Substitutions in a minibinder against a Gordonia DUF2505 protein

The target is a DUF2505 domain-containing protein from Gordonia.

Target sequence: MASKMEHAVSYPFSVQRLWEVLSSEQYWRDLLEAINSSHGKLETFAAGDDTVTVTMQQGVPEEKLPSIVTKVRPGDLEIPRRSTFRLAGDQITGEIVATVAGAPAKVNGTLVVAGDPASTTYTADVEVSVPFVGGKIEKAIIDQLVELLDSEREQTVAWEAANR

Starting binder sequence: DSFHKQMAKEFRKYFKENEGTLSPITFLLILLIFQLAWFETPIESPRIKREFDDFIRELADNDYNYPEFREAMLRFLRKVAQ

Folding the sequences together gives this model.
């Protein structure tokens, strides 16, 4: 059973300016460096007239995992993430999917950017399908996702200012 | 029940050694992997089963935020490792 997140952030600039930021490959490289420098990498970036698709790899390298875990589940802890954005009129819509490879955990998110100045509203389902404590882990993940989204907003504002 | 006790010892040591560099998200992801491994081997020790049941009851009785959940988990691991 999934737990739901709803969260909103605002920007001191327009939806169109945010679209320009999201359409920059360098923005995504810089963002990933700020939030996951030790393992994160940008895998694909594709920008069209009204779409942006980004895939990223996040995670924890095997040598930084507890050894008893790697005996049972060898390999890096991989968290593939895909984000797709679409510009439609004066709004941006988006979808974010993240999973944990080899584990029953998934984040399915959607977002809408609207208003002047721009505000983004996120909704997401977090599902951790393990016995007994899955729901508690889901709620703890949601707490941290809210903090991550606030941090990403701060990084985005700083990046836009530095790249005018 | 040497497997579960060893798991608790190693995870507790790992989390203590990495406290300053382990982000909350990374902690939660490693905990998820811990849980998958935890359930692959049946708990045979009545003591460890009691500690696990008590931990689950504590989580059910309380609406913990992340820091409280983390501390509850670390307390549970300490009791299992004893």
């Amino acid at each position: 059973m999934a737990s739901k997140m709803e969260h909103a952030v605002s920007y001191p600039f327009s939806v169109q300016r945010l679209w320009e930021v999201l359409s920059s490959e360098q923005y995504w490289r810089d963002l990933l460096e700020a939030i996951n420098s030790s393992h994160g990498k940008l895998e694909t970036f594709a920008a069209g007239d009204d779409t942006v698709t980004v895939t990223m790899q996040q995670g924890v390298p095997e040598e930084k995992l507890p050894s008893i875990v790697t005996k049972v589940r060898p390999g890096d802890l991989e968290i593939p993430r895909r984000s797709t954005f679409r510009l439609a009129g004066d709004q941006i819509t988006g979808e974010i999917v993240a999973t944990v490879a080899g584990a029953p955990a998934k984040v399915n998110g959607t977002l809408v950017v609207a208003g002047d100045p721009a505000s983004t509203t996120y909704t997401a389902d977090v599902e951790v399908s393990v016995p007994f404590v899955g729901g508690k882990i889901e709620k703890a993940i949601i707490d941290q996702l809210v903090e991550l989204l606030d941090s990403e907003r701060e990084q985005t504002v700083a990046w836009e200012a530095a790249n005018r | 029940d040497s497997f579960h006790k060893q798991m608790a010892k190693e995870f507790r040591k790992y989390f203590k050694e990495n406290e300053g560099t382990l982000s909350p998200i990374t902690f939660l992801l490693i905990l998820l992997i811990f849980q998958l491994a935890w359930f692959e081997t049946p708990i045979e020790s009545p003591r460890i089963k009691r500690e696990f049941d008590d931990f689950i009851r504590e989580l059910a009785d309380n609406d913990y935020n992340y820091p409280e959940f983390r501390e509850a988990m670390l307390r549970f691991l300490r009791k299992v490792a004893q």

All structures and effects described here are computed, and none is measured by experiment.

1. What happens with F to V at position 34 in the binder's helix 2, where F has no steady target contact? Result: Predicted affinity is about the same, and the starting design stays. V34 only grazes target V69, and binder E10 gains a salt bridge to target K71 with no evident benefit.

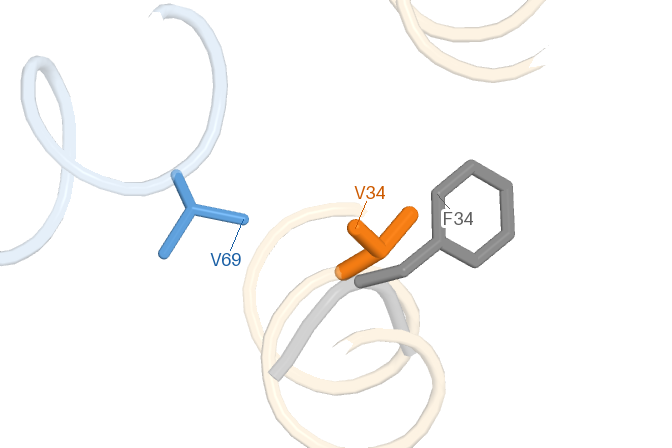
F to V at position 34 beside target V69, with the old side chain gray, the new one orange and target residues blue. These views use one predicted model apiece and draw its polar contacts as dashes; the text goes by what most predictions agree on, which may be fewer bonds.

2. In helix 1, binder Y14 lies against target K64, L65 and P66 and hydrogen-bonds to the K64 backbone. How does Y to R at position 14 fare? Result: It underperforms in silico and is dropped. The complex cannot be modelled reliably, so it is only an inference that this patch prefers a ring to a flexible, charged chain.

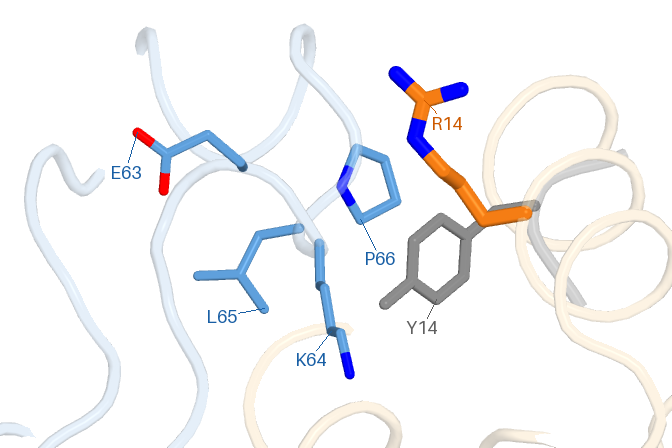
Y to R at position 14, with target E63, K64, L65 and P66.

3. Binder F11 touches target P66, I68 and V69, while binder I33 touches target V69, R73 and L77. What follows from F to A at position 11 with I to M at position 33? Result: The prediction is level, and neither is kept. A11 loses its contacts, while M33 keeps the same partners. Binder F34 takes over the patch F11 covered, which may offset the loss.

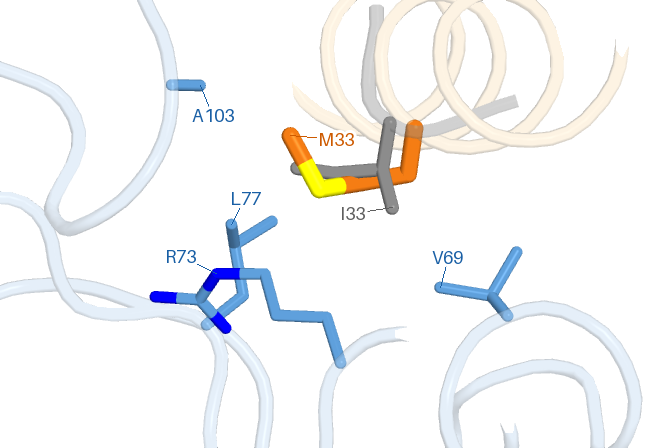
I to M at position 33, with target V69, R73, L77 and A103.

4. What about Q to I at position 35 in helix 2, where Q rests against target V130 and V133? Result: Predicted affinity increases greatly, making this the best design so far. I35 packs against target V130, and binder F3 and L29 gain nonpolar contacts. A hydrocarbon side chain probably suits this valine-rich loop better than an amide, which is costly to bury without a hydrogen-bond partner.

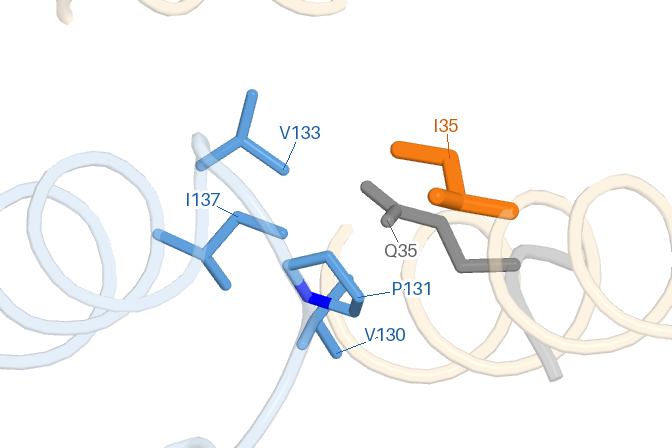
Q to I at position 35, with target V130, P131, V133 and I137.

5. Binder L32 contacts target V128 and V130, and binder L59, in helix 3, contacts target V133. What do L to F at position 32 and L to M at position 59 do together? Result: The pair comes out far behind in the prediction and is discarded. No trustworthy pose emerges. A ring at 32 may crowd the interface, but neither substitution is tested alone.

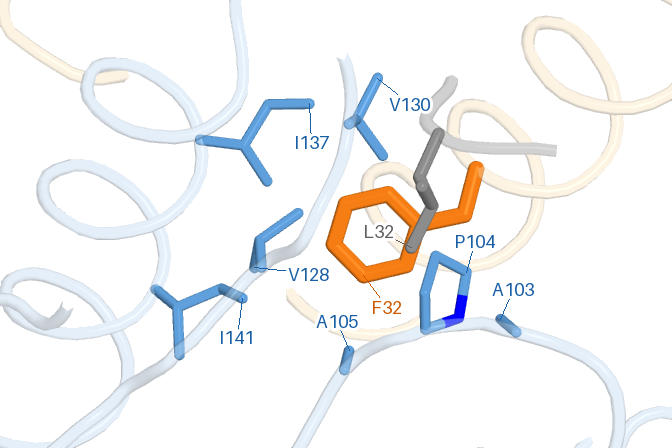
L to F at position 32, with target residues including P104, V128, V130 and I137.

6. This round combines Y to L at position 14, L to G at position 29 and I to K at position 56. On the target, the tyrosine meets K64, L65 and P66, the leucine I79 and V100, and the isoleucine F132 and V133. How does the variant compare? Result: Predicted affinity decreases sharply, and all three are dropped. L14 loses the hydrogen bond and keeps only target P66, G29 just brushes target L77, and K56 keeps only target F132. Thinner packing probably contributes, and glycine may also loosen helix 2.

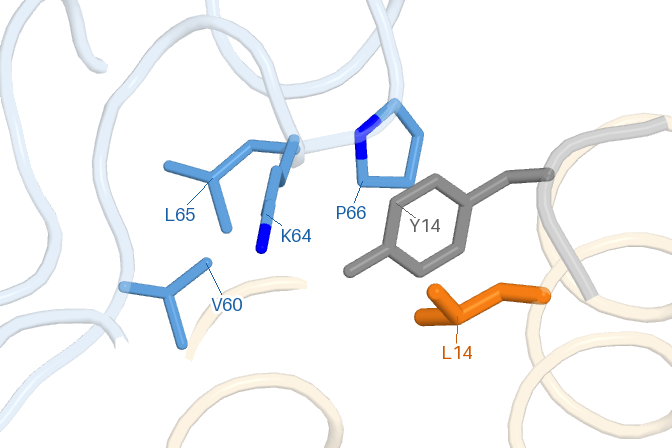
Y to L at position 14, with target V60, K64, L65 and P66.

7. In helix 4, binder F69 covers target K136, I137 and A140. What is the effect of F to D at position 69? Result: The variant comes out behind in the prediction, so F stays. D69 forms a salt bridge with target K136, which apparently does not repay the lost packing along the target helix.

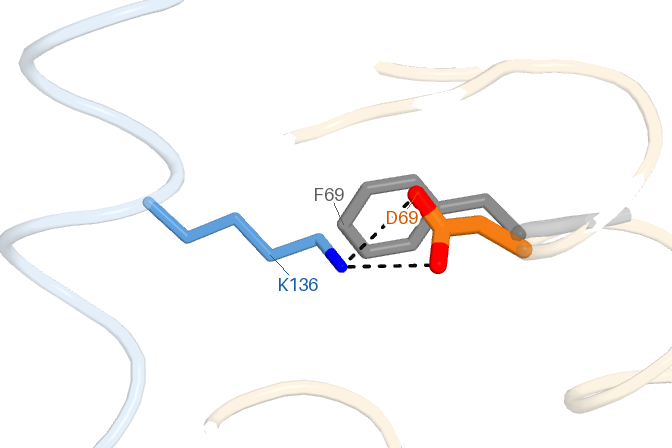
F to D at position 69 beside target K136, with the old binder laid onto the new pose.

8. And F to A at position 69, replacing the same ring on target K136, I137 and A140? Result: This underperforms in silico by a wide margin, and F again stays. A69 makes no lasting contact. It offers neither packing nor a salt bridge, which may explain why it costs more than aspartate.

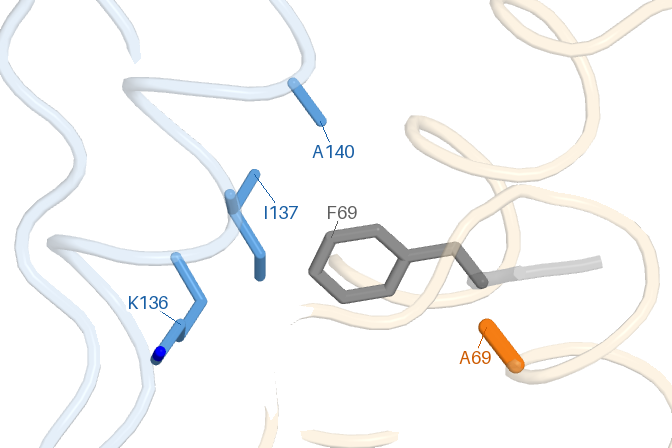
F to A at position 69, with target K136, I137 and A140.

9. Binder F39, in helix 2, sits on target P131 and F132. What if F to Q at position 39 accompanies F to I at position 69, the site facing target K136, I137 and A140? Result: Predicted affinity holds roughly steady, and neither is kept. Q39 lightly touches target V130, P131 and F132, and I69 grazes target A140. These weaker contacts do not explain the tie, though isoleucine may preserve nonpolar bulk that alanine and aspartate lack.

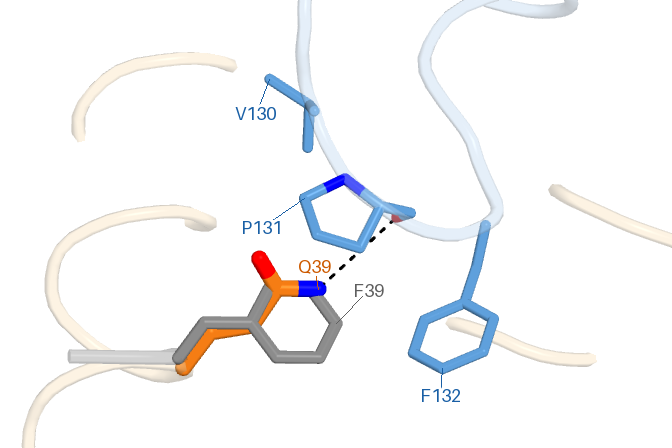
F to Q at position 39, with target V130, P131 and F132.

10. Binder E10, in helix 1, leans on target I68 and hydrogen-bonds to its backbone and to target S67. How does E to Y at position 10 do? Result: Predicted affinity decreases, and E stays. Y10 touches target P66 instead, and binder Y14 loses its hydrogen bond to target K64. The lost polar contacts are a plausible cause.

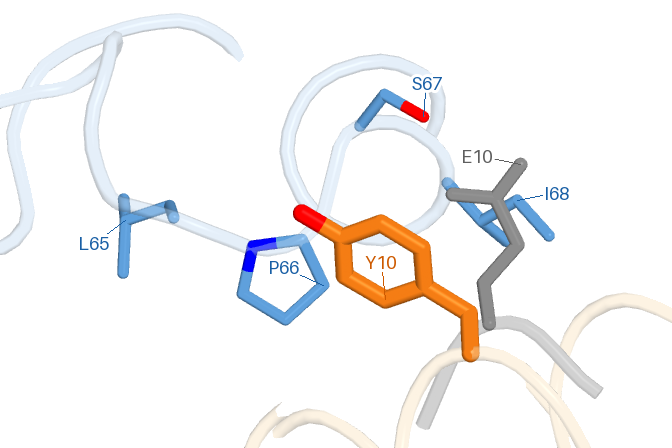
E to Y at position 10, with target L65, P66, S67 and I68.

11. Binder F11 covers target P66, I68 and V69, while binder A37, in helix 2, scarcely reaches target V72. What comes of F to L at position 11 with A to Y at position 37? Result: The pair comes out ahead in the prediction and joins the best design so far. L11 retains target P66 and I68, Y37 settles against target V72, and binder I30 regains target P66. The larger residue at 37 may fill spare room, though the two effects cannot be separated.

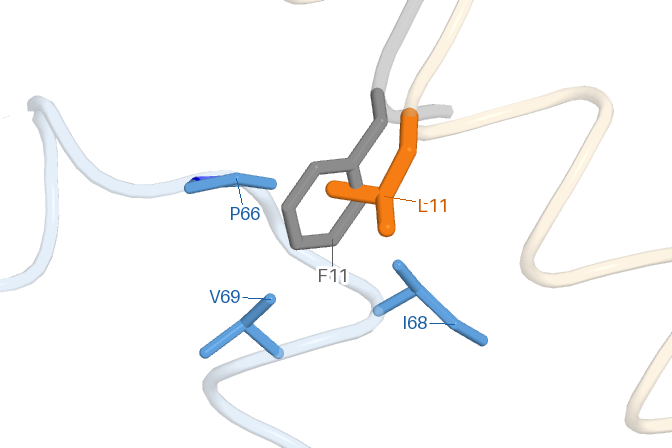
F to L at position 11, with target P66, I68 and V69.

12. Binder M7 touches target I68, binder L59 touches target V133, and the backbone of binder loop residue N62 hydrogen-bonds to target K136. What happens with M to V at position 7, L to W at position 59 and N to Y at position 62? Result: Predicted affinity decreases steeply, and none is kept. V7 still meets target I68, and W59 spreads over target V133, K136 and I137, but binder Y62 and F69 lose contact with K136. The bulky newcomers may displace useful neighbours, although no single substitution can be blamed.

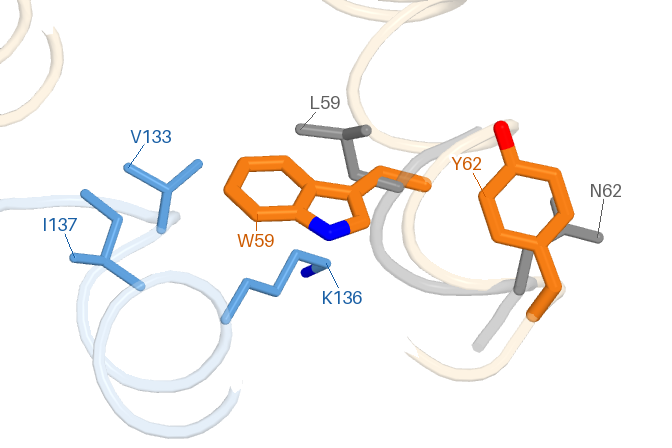
L to W at position 59 and N to Y at position 62 near target V133, K136 and I137, with the old binder laid onto the new pose.

13. What does N to L at position 62 do alone, where the binder backbone bonds to target K136? Result: It underperforms in silico, so N stays. The backbone bond survives, but binder D63 loses its salt bridge to target K136, and binder I35 loses target V130. Asparagine may help shape the loop that positions D63.

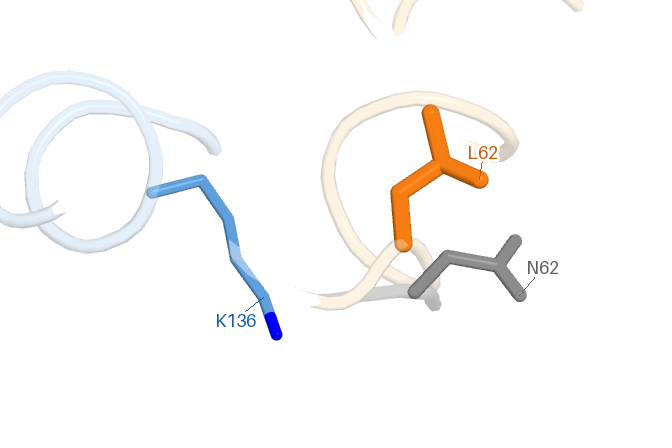
N to L at position 62, with target K136.

14. Binder L32 lies against target V128 and V130, while binder F34 and loop residue N65 have no steady target partners. How do L to I at position 32, F to V at position 34 and N to S at position 65 fare? Result: Together they outperform the best design so far in silico and are carried forward. I32 keeps both partners and adds target P104 and I137, and binder L31 also reaches I137. V34 skims target V69, and S65 makes no steady contact. A closer fit at 32 seems likely, since V34 alone is neutral in round 1, but that substitution is not isolated.

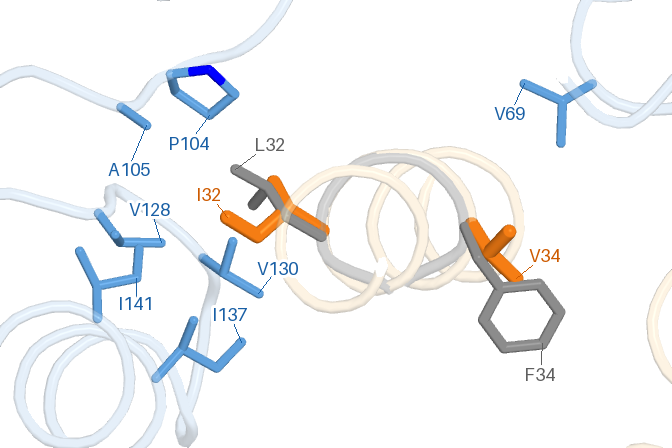
L to I at position 32 and F to V at position 34, with target residues including V69, P104, V128, V130 and I137.

15. Binder R12, in helix 1, has no stable target contact, and binder L59 rests on target V133. What about R to L at position 12 with L to I at position 59? Result: The prediction is essentially unchanged, and neither is adopted. L12 stays off the target, while I59 keeps target V133 and adds K136, suggesting that a similarly sized aliphatic residue is tolerated.

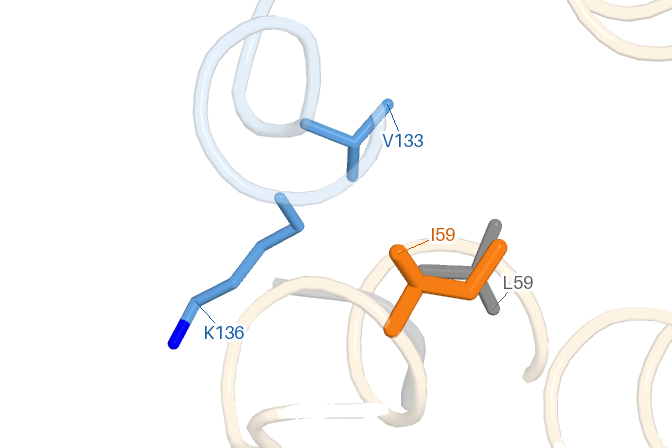
L to I at position 59, with target V133 and K136.

The best design overall comes from round 14 and is far ahead of the start in the prediction. It carries L11, I32, V34, I35, Y37 and S65.

Final binder sequence: DSFHKQMAKELRKYFKENEGTLSPITFLLILIIVILYWFETPIESPRIKREFDDFIRELADNDYSYPEFREAMLRFLRKVAQ

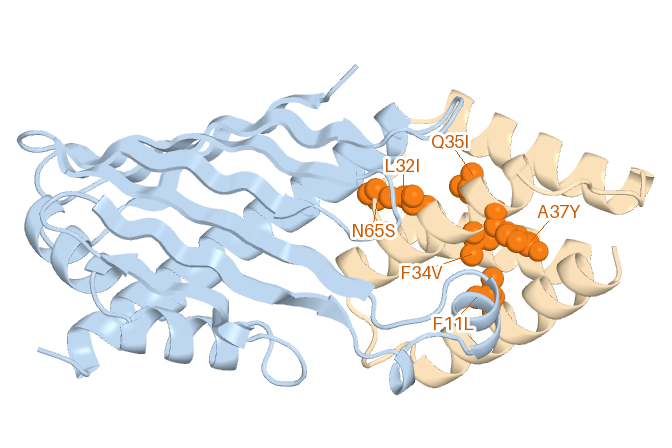
The whole final complex, with the target pale blue, the binder pale orange and side chains that differ from the start as orange spheres.

The predictions favor a largely nonpolar binder helix 2 at the centre of the interface. The clearest preference is isoleucine over glutamine at 35, against target V130. Combined substitutions also support isoleucine at 32 among target P104, V128, V130 and I137, leucine at 29 near target I79 and V100, and tyrosine at 37 on target V72.

On binder helix 1, they favor E10 and Y14 along the target stretch from K64 to I68, with leucine sufficient at 11. Around target K136, they favor a sizeable hydrophobic residue at binder position 69, leucine or isoleucine at 59, and the binder loop pair N62 and D63.

The substitutions to avoid on this computed evidence are tyrosine at 10, arginine at 14, leucine at 62, and alanine or aspartate at 69. Glycine at 29, lysine at 56 and aromatic residues at 32, 59 or 62 are also suspect, though each is seen only alongside other substitutions.